Client: The target is DNA recombination-mediator protein A from Actinomycetes, possibly a single domain of it.

Target sequence: MPRIAISGHRGLPEDTSRLIDGAIRALLAARASDVVGISCLADGADQLFARAVVDNGGALEVVVPADDYRDGLPAEVREEYDALLARAVRVHRLDFADSTSAAHMAAGHLMLDHADELWAVWDGLPARGYGGTADVVAAARDRGLPVRVIWPAGARRD

Starting binder sequence: QPIVLTPEAFRRLVRQYPEAALRFAAHFLFLPGGTALFDPEESDFEDPEDREELLRILEEVRR

Backbone model:
């Protein structure tokens, strides 16, 4: 099965989230075979992708960047985080106590080490800070990994 | 009444009408398990021809 890592913007507006969800589900449905999705399960792109992979009959692998990662997520996404984590066929736990930018970027590299391609929910603009989607895209390109950018017409970051 | 697509019917939509599927995907609500719902009375289309196109396609792919 093809192995797809996800990276993308967090805290997306609701209408953008619907556009992204539809695009991800259409792209997964178009593939000849089920996939292995690799996600950190952050709010936004990560959870939309992970849920779509499970709903489409694929396998989910989760990366936990730090011990306190879950506690740093918005409270409203923690129930879905737990549900998706419970569905994972494999969990990669990094040895960080705190959910820092360094831990998040290390998780990005771990995902890329296990992936055949990267899907990026990304407006195409430079990172606003270290460890953002643009940095993971750059890391994928440095590795020669194919990158699919998902940003449908009408999508807005904020 | 909302139009209901099974996951298999949505897959048929995507494979038979790939451009339409991507263009109209945001008009669906996806339930757990991948069932897709489309409510023609609750959906806004800028172009009324788009609504009629989607309805025709859904008639063809519906189980």

Consultant: All the structures and binding outcomes we discuss are computed predictions, and none is a measurement.

Client: What happens when the binder takes A25R and F28E?

Consultant: It ranks far lower, with no reliable bound structure. In the starting design, binder A25 in helix 2 rests against target G22, and the loop residue F28 grazes target R18. Arginine may be too long for such a close fit, or glutamate a poor substitute for the ring. The starting design remains the baseline.

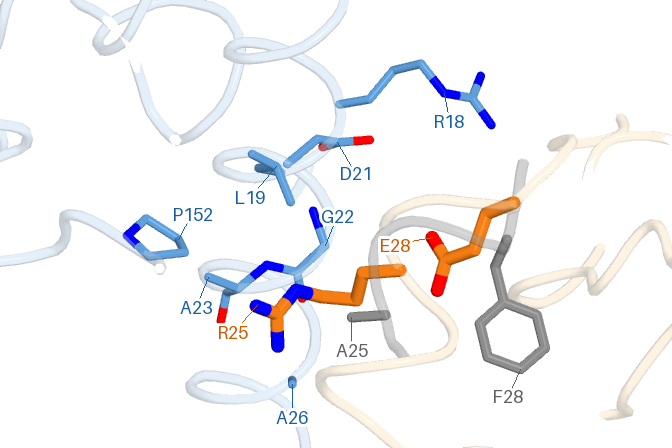
A25R and F28E are overlaid on the earlier pose near target R18, G22 and A23, with old side chains gray, new ones orange and target residues blue. Throughout, dashed lines are the polar contacts of just the one model drawn; a bond that most other predictions lack is treated as absent in the text.

Client: And G34Q alone?

Consultant: That ranks lower, and its placement on the target is uncertain. Binder G34, in strand 3, lightly touches target R25 and D55. Glycine has no side chain and allows unusual backbone angles, so glutamine may crowd the site or strain the strand.

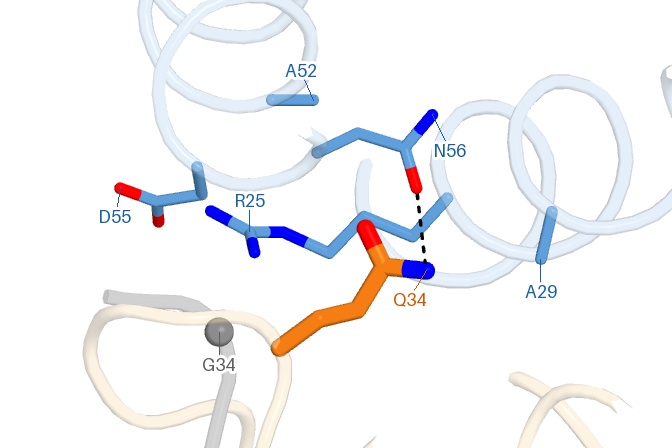
G34Q is shown with target R25, D55 and N56.

Client: How does the trial with L22F and A25S fare?

Consultant: It ranks higher and becomes the baseline. In binder helix 2, L22 only brushed target A23 and A26, whereas F22 packs against target A26 and L27. Binder S25 stays against target G22, as alanine did. The ring could cover the nonpolar patch more fully, but either replacement may be responsible.

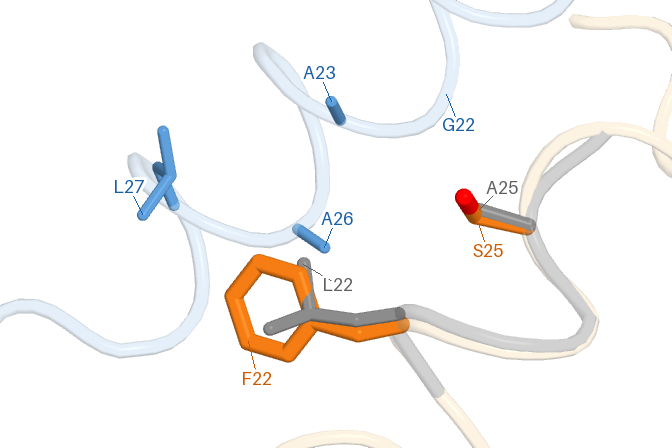
L22F and A25S appear beside target G22, A23, A26 and L27.

Client: What about F22L with F30V?

Consultant: The pair ranks far lower and gives no dependable pose, so the baseline stays. Binder F22 lay against target A26 and L27, and F30, in strand 2, against target R25. A flat ring can cover an arginine side chain that valine may not reach. Since the starting design binds with L22 in the model, I suspect F30V more.

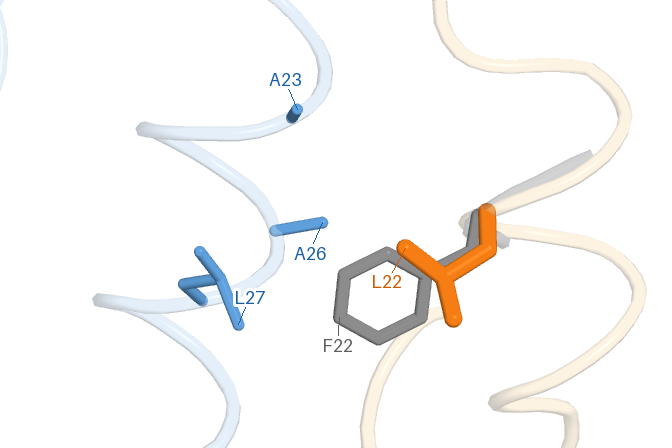
F22L is superimposed on the earlier pose by target A23, A26 and L27.

Client: What does V14A do?

Consultant: This one ranks far higher, and we carry it forward. In binder helix 1, V14 contacted target A26, A29 and A30; alanine keeps A29 and A30. Binder R15 gains packing against target A30, and F22 against target A23. Meanwhile, binder F10 loses target R25, F22 loses target A26, and binder A26 loses its packing against target L19. Alanine favors helices, and its small size probably lets this one settle better against the target's alanines.

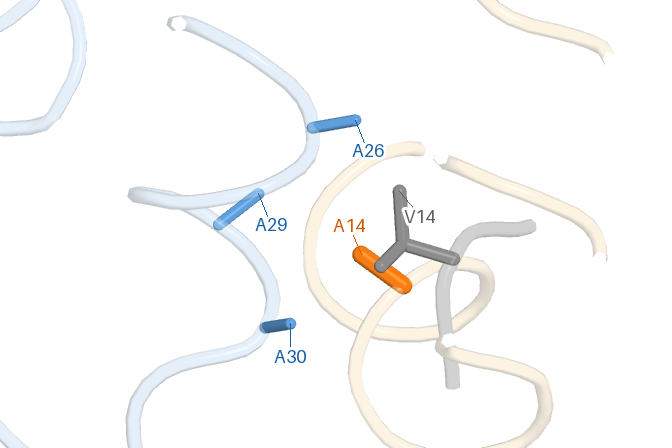
V14A is drawn with target A26, A29 and A30.

Client: Suppose we make R11L and F30E.

Consultant: The design then ranks far lower, with no trustworthy complex. Binder R11, in helix 1, lay against target A29, and F30 now covers target G22 as well as R25. Glutamate could in principle pair with that arginine, but lacks the ring's broad nonpolar face. Leucine also removes a charge at binder position 11, so the cause is unresolved.

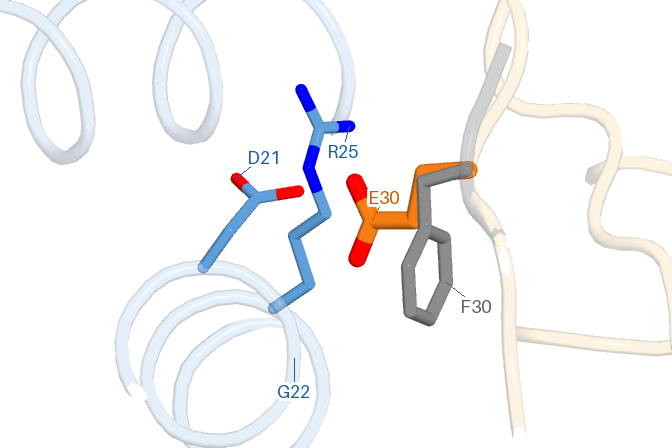
F30E is placed on the earlier pose near target D21, G22 and R25.

Client: How about L29K?

Consultant: It ranks about level with the baseline, which we keep. Neither leucine nor lysine at this position in binder strand 2 makes a lasting contact with the target, which probably explains why a charge is tolerated.

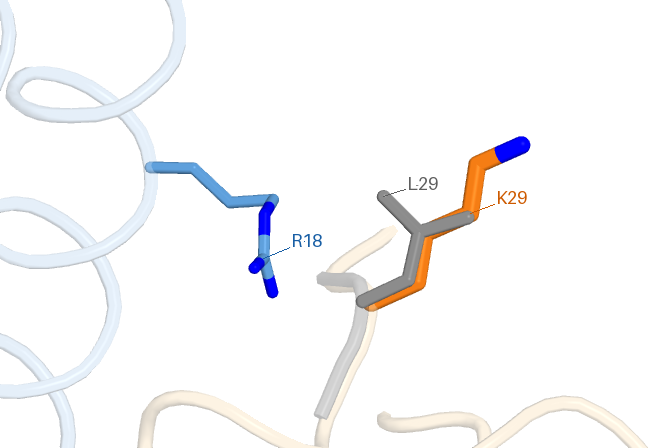
L29K is pictured with target R18.

Client: What comes of A14P and F22Y?

Consultant: Together they rank far lower, and no convincing pose emerges. Binder A14 sat against target A29 and A30, and F22 against target A23 and L27. Proline lacks the backbone hydrogen that a helix needs, while tyrosine brings a hydroxyl to a nonpolar patch. Either could account for the drop.

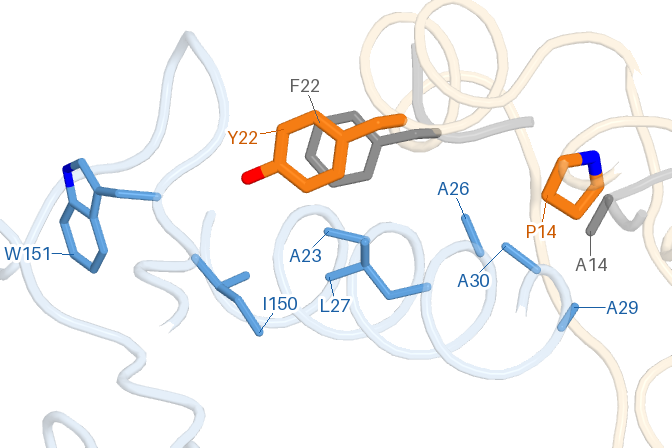
A14P and F22Y are shown among target A23, A26, L27, A29 and A30.

Client: And the replacement G34F?

Consultant: It ranks far lower, despite a more extensive set of contacts. Where glycine skimmed target R25 and D55, the ring presses against target R25, L28, A29, A52, D55 and N56. Binder R11 gains a hydrogen bond to target N56, and binder A26 packs against target L19 again. These gains don't explain the result. As with glutamine, the cost may lie in giving up glycine's small size or flexibility.

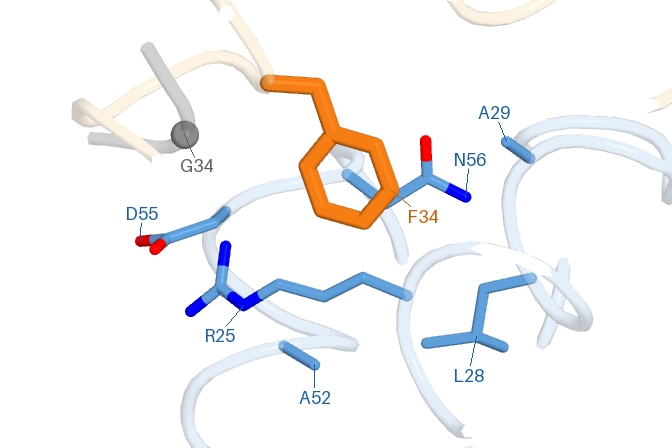
G34F appears with target R25, L28, A29, A52, D55 and N56.

Client: Where does A14V with F28D land?

Consultant: It ranks far lower, without a credible bound structure. Valine returns bulk to where binder A14 met target A29 and A30, undoing the earlier gain. Yet the previous baseline held a pose with V14, and this variant differs from it only by F28D. So aspartate appears harmful too, although binder F28 only grazed target R18.

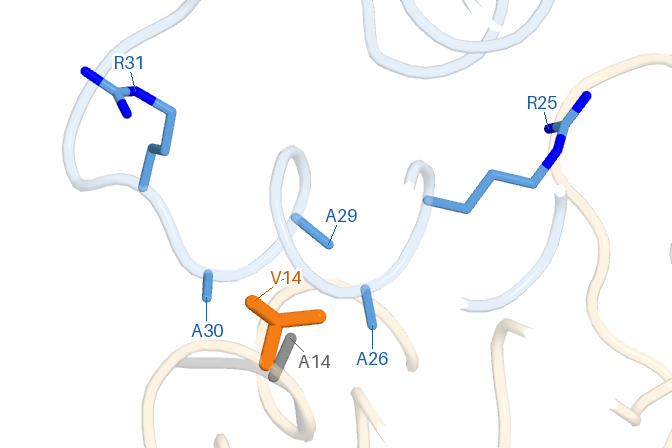
A14V is overlaid on the earlier pose beside target A26, A29 and A30.

Client: What if we combine R15E, F22L, F30V and D47S?

Consultant: That combination ranks far lower and cannot be placed with confidence. Binder R15, in helix 1, packed against target A30 and hydrogen-bonded to the backbone of target R31, an interaction glutamate is poorly suited to copy. The binder also gives up the F22 ring at target A23 and L27 and the F30 ring at target G22 and R25. Its loop residue D47 had no persistent contact. I can't single out a cause.

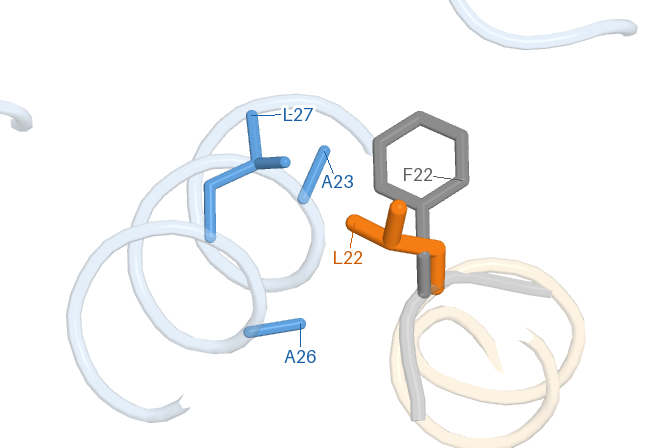
F22L is set on the earlier pose next to target A23, A26 and L27.

Client: And F10W, R15V, G33K and G34D together?

Consultant: They rank far lower, again with no reliable pose. Binder F10, in helix 1, fitted against target A26 and A29, where tryptophan may be too large. Valine cannot make the side-chain hydrogen bond that R15 offered target R31. Binder G33, in a loop, hydrogen-bonded through its backbone to target D55, and replacing both it and G34 could distort that stretch. Any of these may contribute.

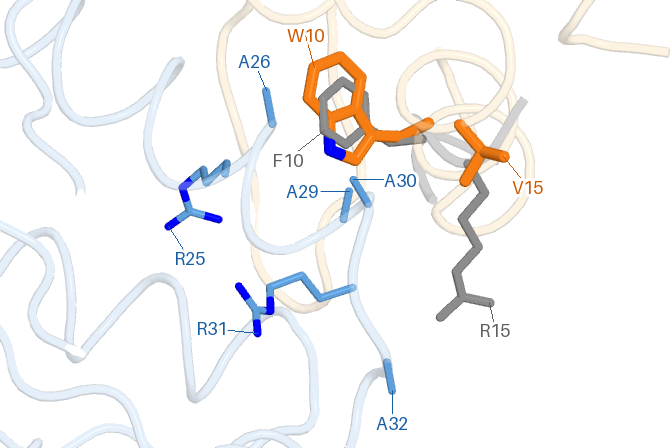
F10W and R15V are drawn with target A26, A29, A30 and R31.

Client: How do R11N and H27E perform?

Consultant: The variant ranks far lower. Binder N11 still lies against target A29, as arginine did. In helix 2, binder H27 had no regular contact, and E27 just reaches target R18. The contacts offer no clear explanation, though the shorter side chain at position 11 or the more negative charge might matter.

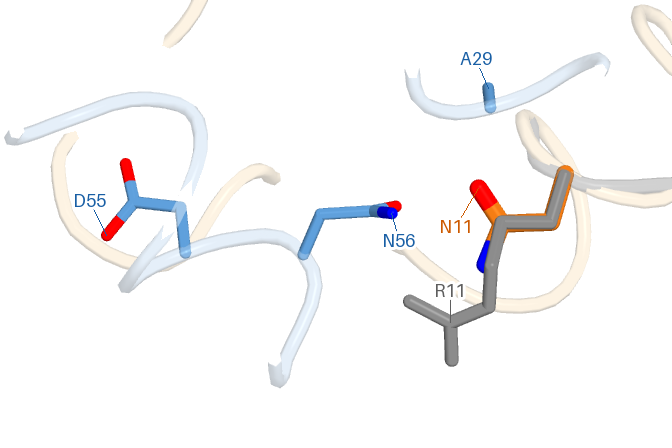
R11N is shown near target A29, D55 and N56.

Client: What about F28V by itself?

Consultant: Even alone, it ranks far lower. Binder F28 brushed target R18, and valine makes no sustained contact. That seems too little to explain so large a drop. The ring may instead support the binder's own loop, which leads into the strand carrying F30.

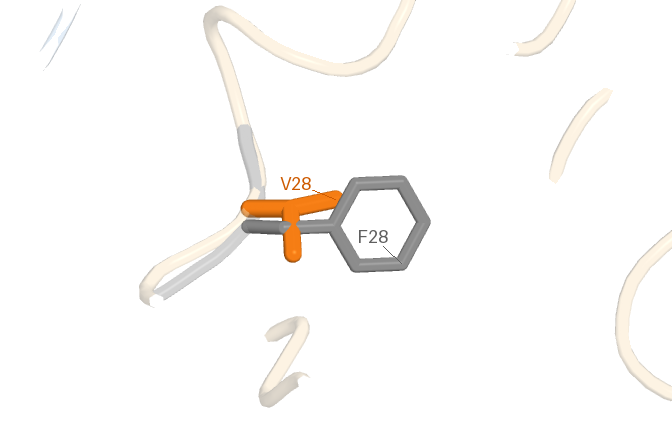
F28V is seen in close-up, with no target residue near enough to draw.

Client: And F28Y paired with F30V?

Consultant: This trial ranks far lower and leaves the pose undetermined. Tyrosine keeps a ring where binder F28 skimmed target R18, but adds a hydroxyl. Valine removes the ring that binder F30 laid over target G22 and R25. Every variant with F30V has fared badly, which is suggestive, but each had other replacements too.

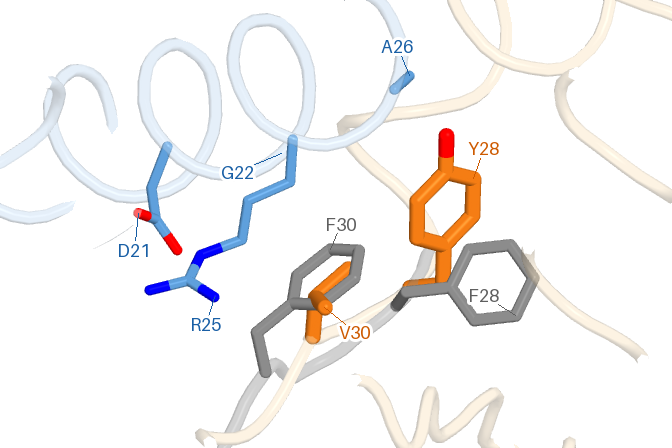
F28Y and F30V appear with target D21, G22, R25 and A26.

Client: What does G34Y give?

Consultant: It gives a design that ranks far lower. In place of glycine's light touch, tyrosine packs against target R25, A52, D55 and N56 and hydrogen-bonds to the backbone of R25. Binder R11 gains a hydrogen bond to target N56, while F30 loses target G22. Added bulk may shift the neighboring strand, though phenylalanine dropped without that lost contact. Glycine itself seems to be what this position needs.

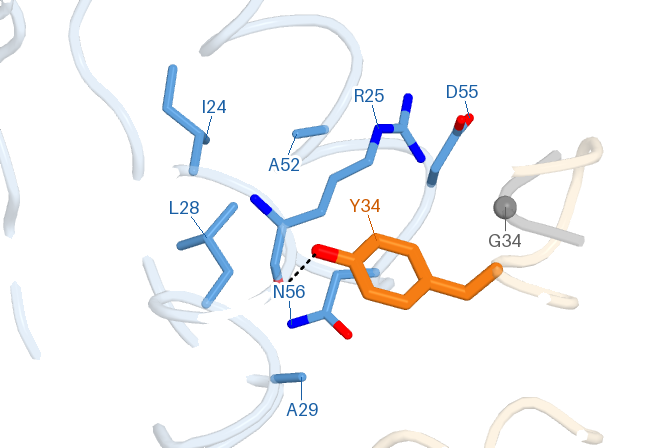
G34Y is pictured with target R25, A52, D55 and N56.

Client: Take F10A, H27Q, F30P and G33E. What is the result?

Consultant: The set ranks far lower, and no dependable complex is predicted. It strips away the binder's F10 ring at target A26 and A29 and its F30 ring at target G22 and R25. Proline may also disrupt the strand, and glutamate puts a negative charge where binder G33 bonded to the acidic target D55. Binder H27 had no stable contact to lose. These effects can't be separated.

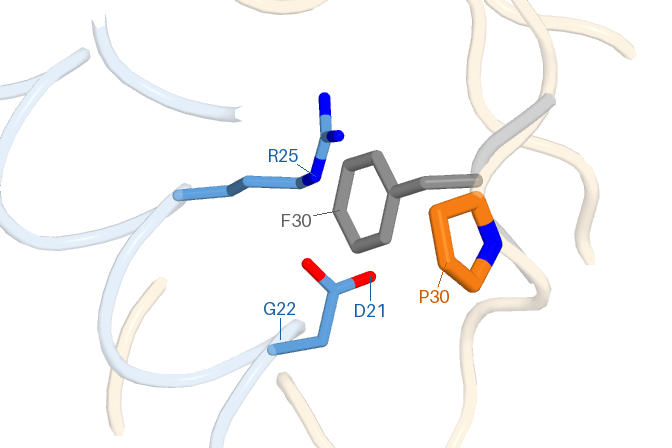
F30P is superimposed on the earlier pose by target D21, G22 and R25.

Client: How does F28V do alongside L29I?

Consultant: It ranks far lower, as it did alone. The binder loses its faint contact with target R18, and I29, like L29, stays clear of the target. F28V is enough to explain the drop, and isoleucine doesn't rescue it.

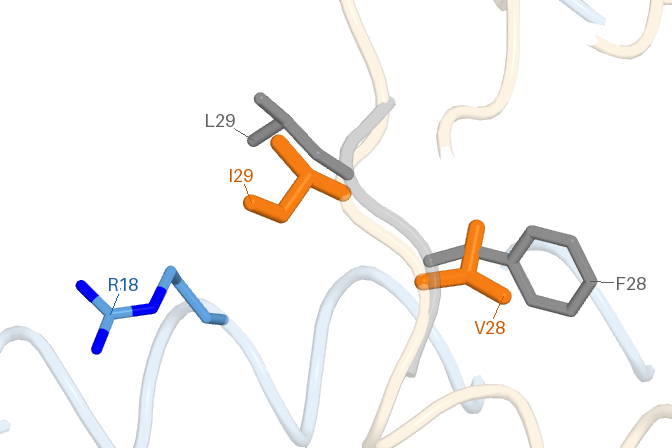
F28V and L29I are drawn with target R18.

Client: What happens with R11K, F22L, A26E and E52A?

Consultant: This design ranks higher and becomes the baseline. Binder K11 keeps arginine's contact with target A29, adds a salt bridge to target D34, and packs against target N56 while hydrogen-bonding to its backbone. Binder L22 covers target A23 and L27, as F22 did, so the ring is not essential here.

In helix 2, binder A26 only brushed target R18 and L19; E26 packs against L19 and makes a backbone hydrogen bond to R18. Binder position 52, in helix 3, has no consistent contact before or after. The new polar interactions are a plausible reason for the gain, but no replacement is isolated.

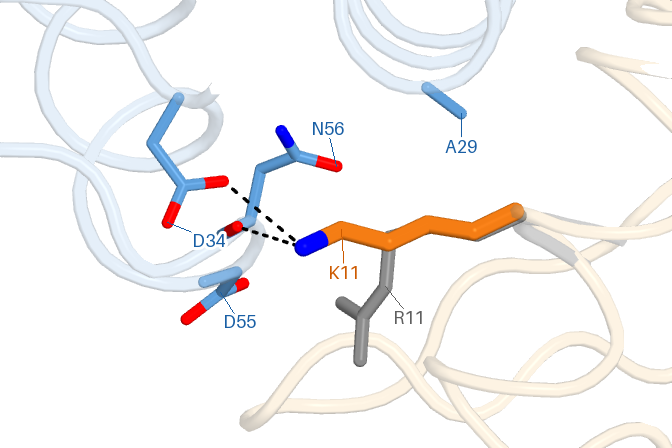
R11K is shown with target A29, D34, D55 and N56.

Client: Which design is best overall?

Consultant: That one, which ranks far higher than the start and has a confidently predicted interface. It carries R11K, V14A, A25S, A26E and E52A, with position 22 back to leucine.

Final binder sequence: QPIVLTPEAFKRLARQYPEAALRFSEHFLFLPGGTALFDPEESDFEDPEDRAELLRILEEVRR

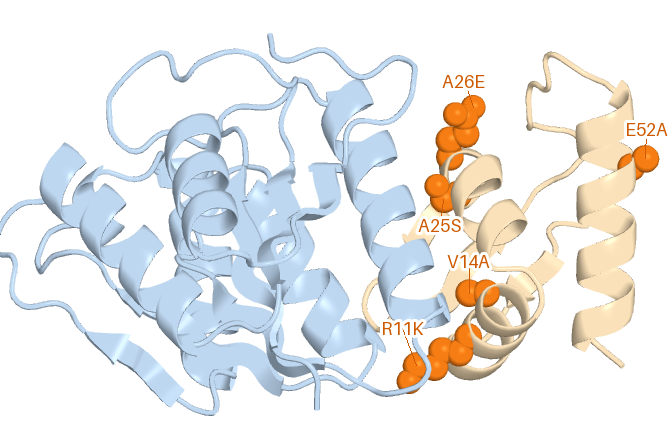
The final complex has the target in pale blue, the binder in pale orange and side chains that differ from the start as orange spheres.

Client: So what does this target want from a binder?

Consultant: The predictions favor a close fit along its alanine-rich helix, with polar contacts at the edges. On the binder, that means F10 against target A26 and A29, a small A14 against target A29 and A30, and leucine or phenylalanine at position 22 against target A23 and L27. A small residue at binder position 25 suits target G22, and the F30 ring covers target G22 and R25.

At the edges, the favored design has K11 reaching target D34 and N56, R15 bonding to the backbone of target R31, E26 beside target R18 and L19, and the G33 backbone bonding to target D55. Many of these preferences rest on combined replacements.

The clearest evidence is for alanine over valine at binder position 14, and for keeping F28 and G34. The predictions argue against shrinking F28, although it hardly meets the target, and against adding bulk at G34, even when that creates contacts. More tentatively, they disfavor losing the F30 ring or putting proline into the contacting helix or strand.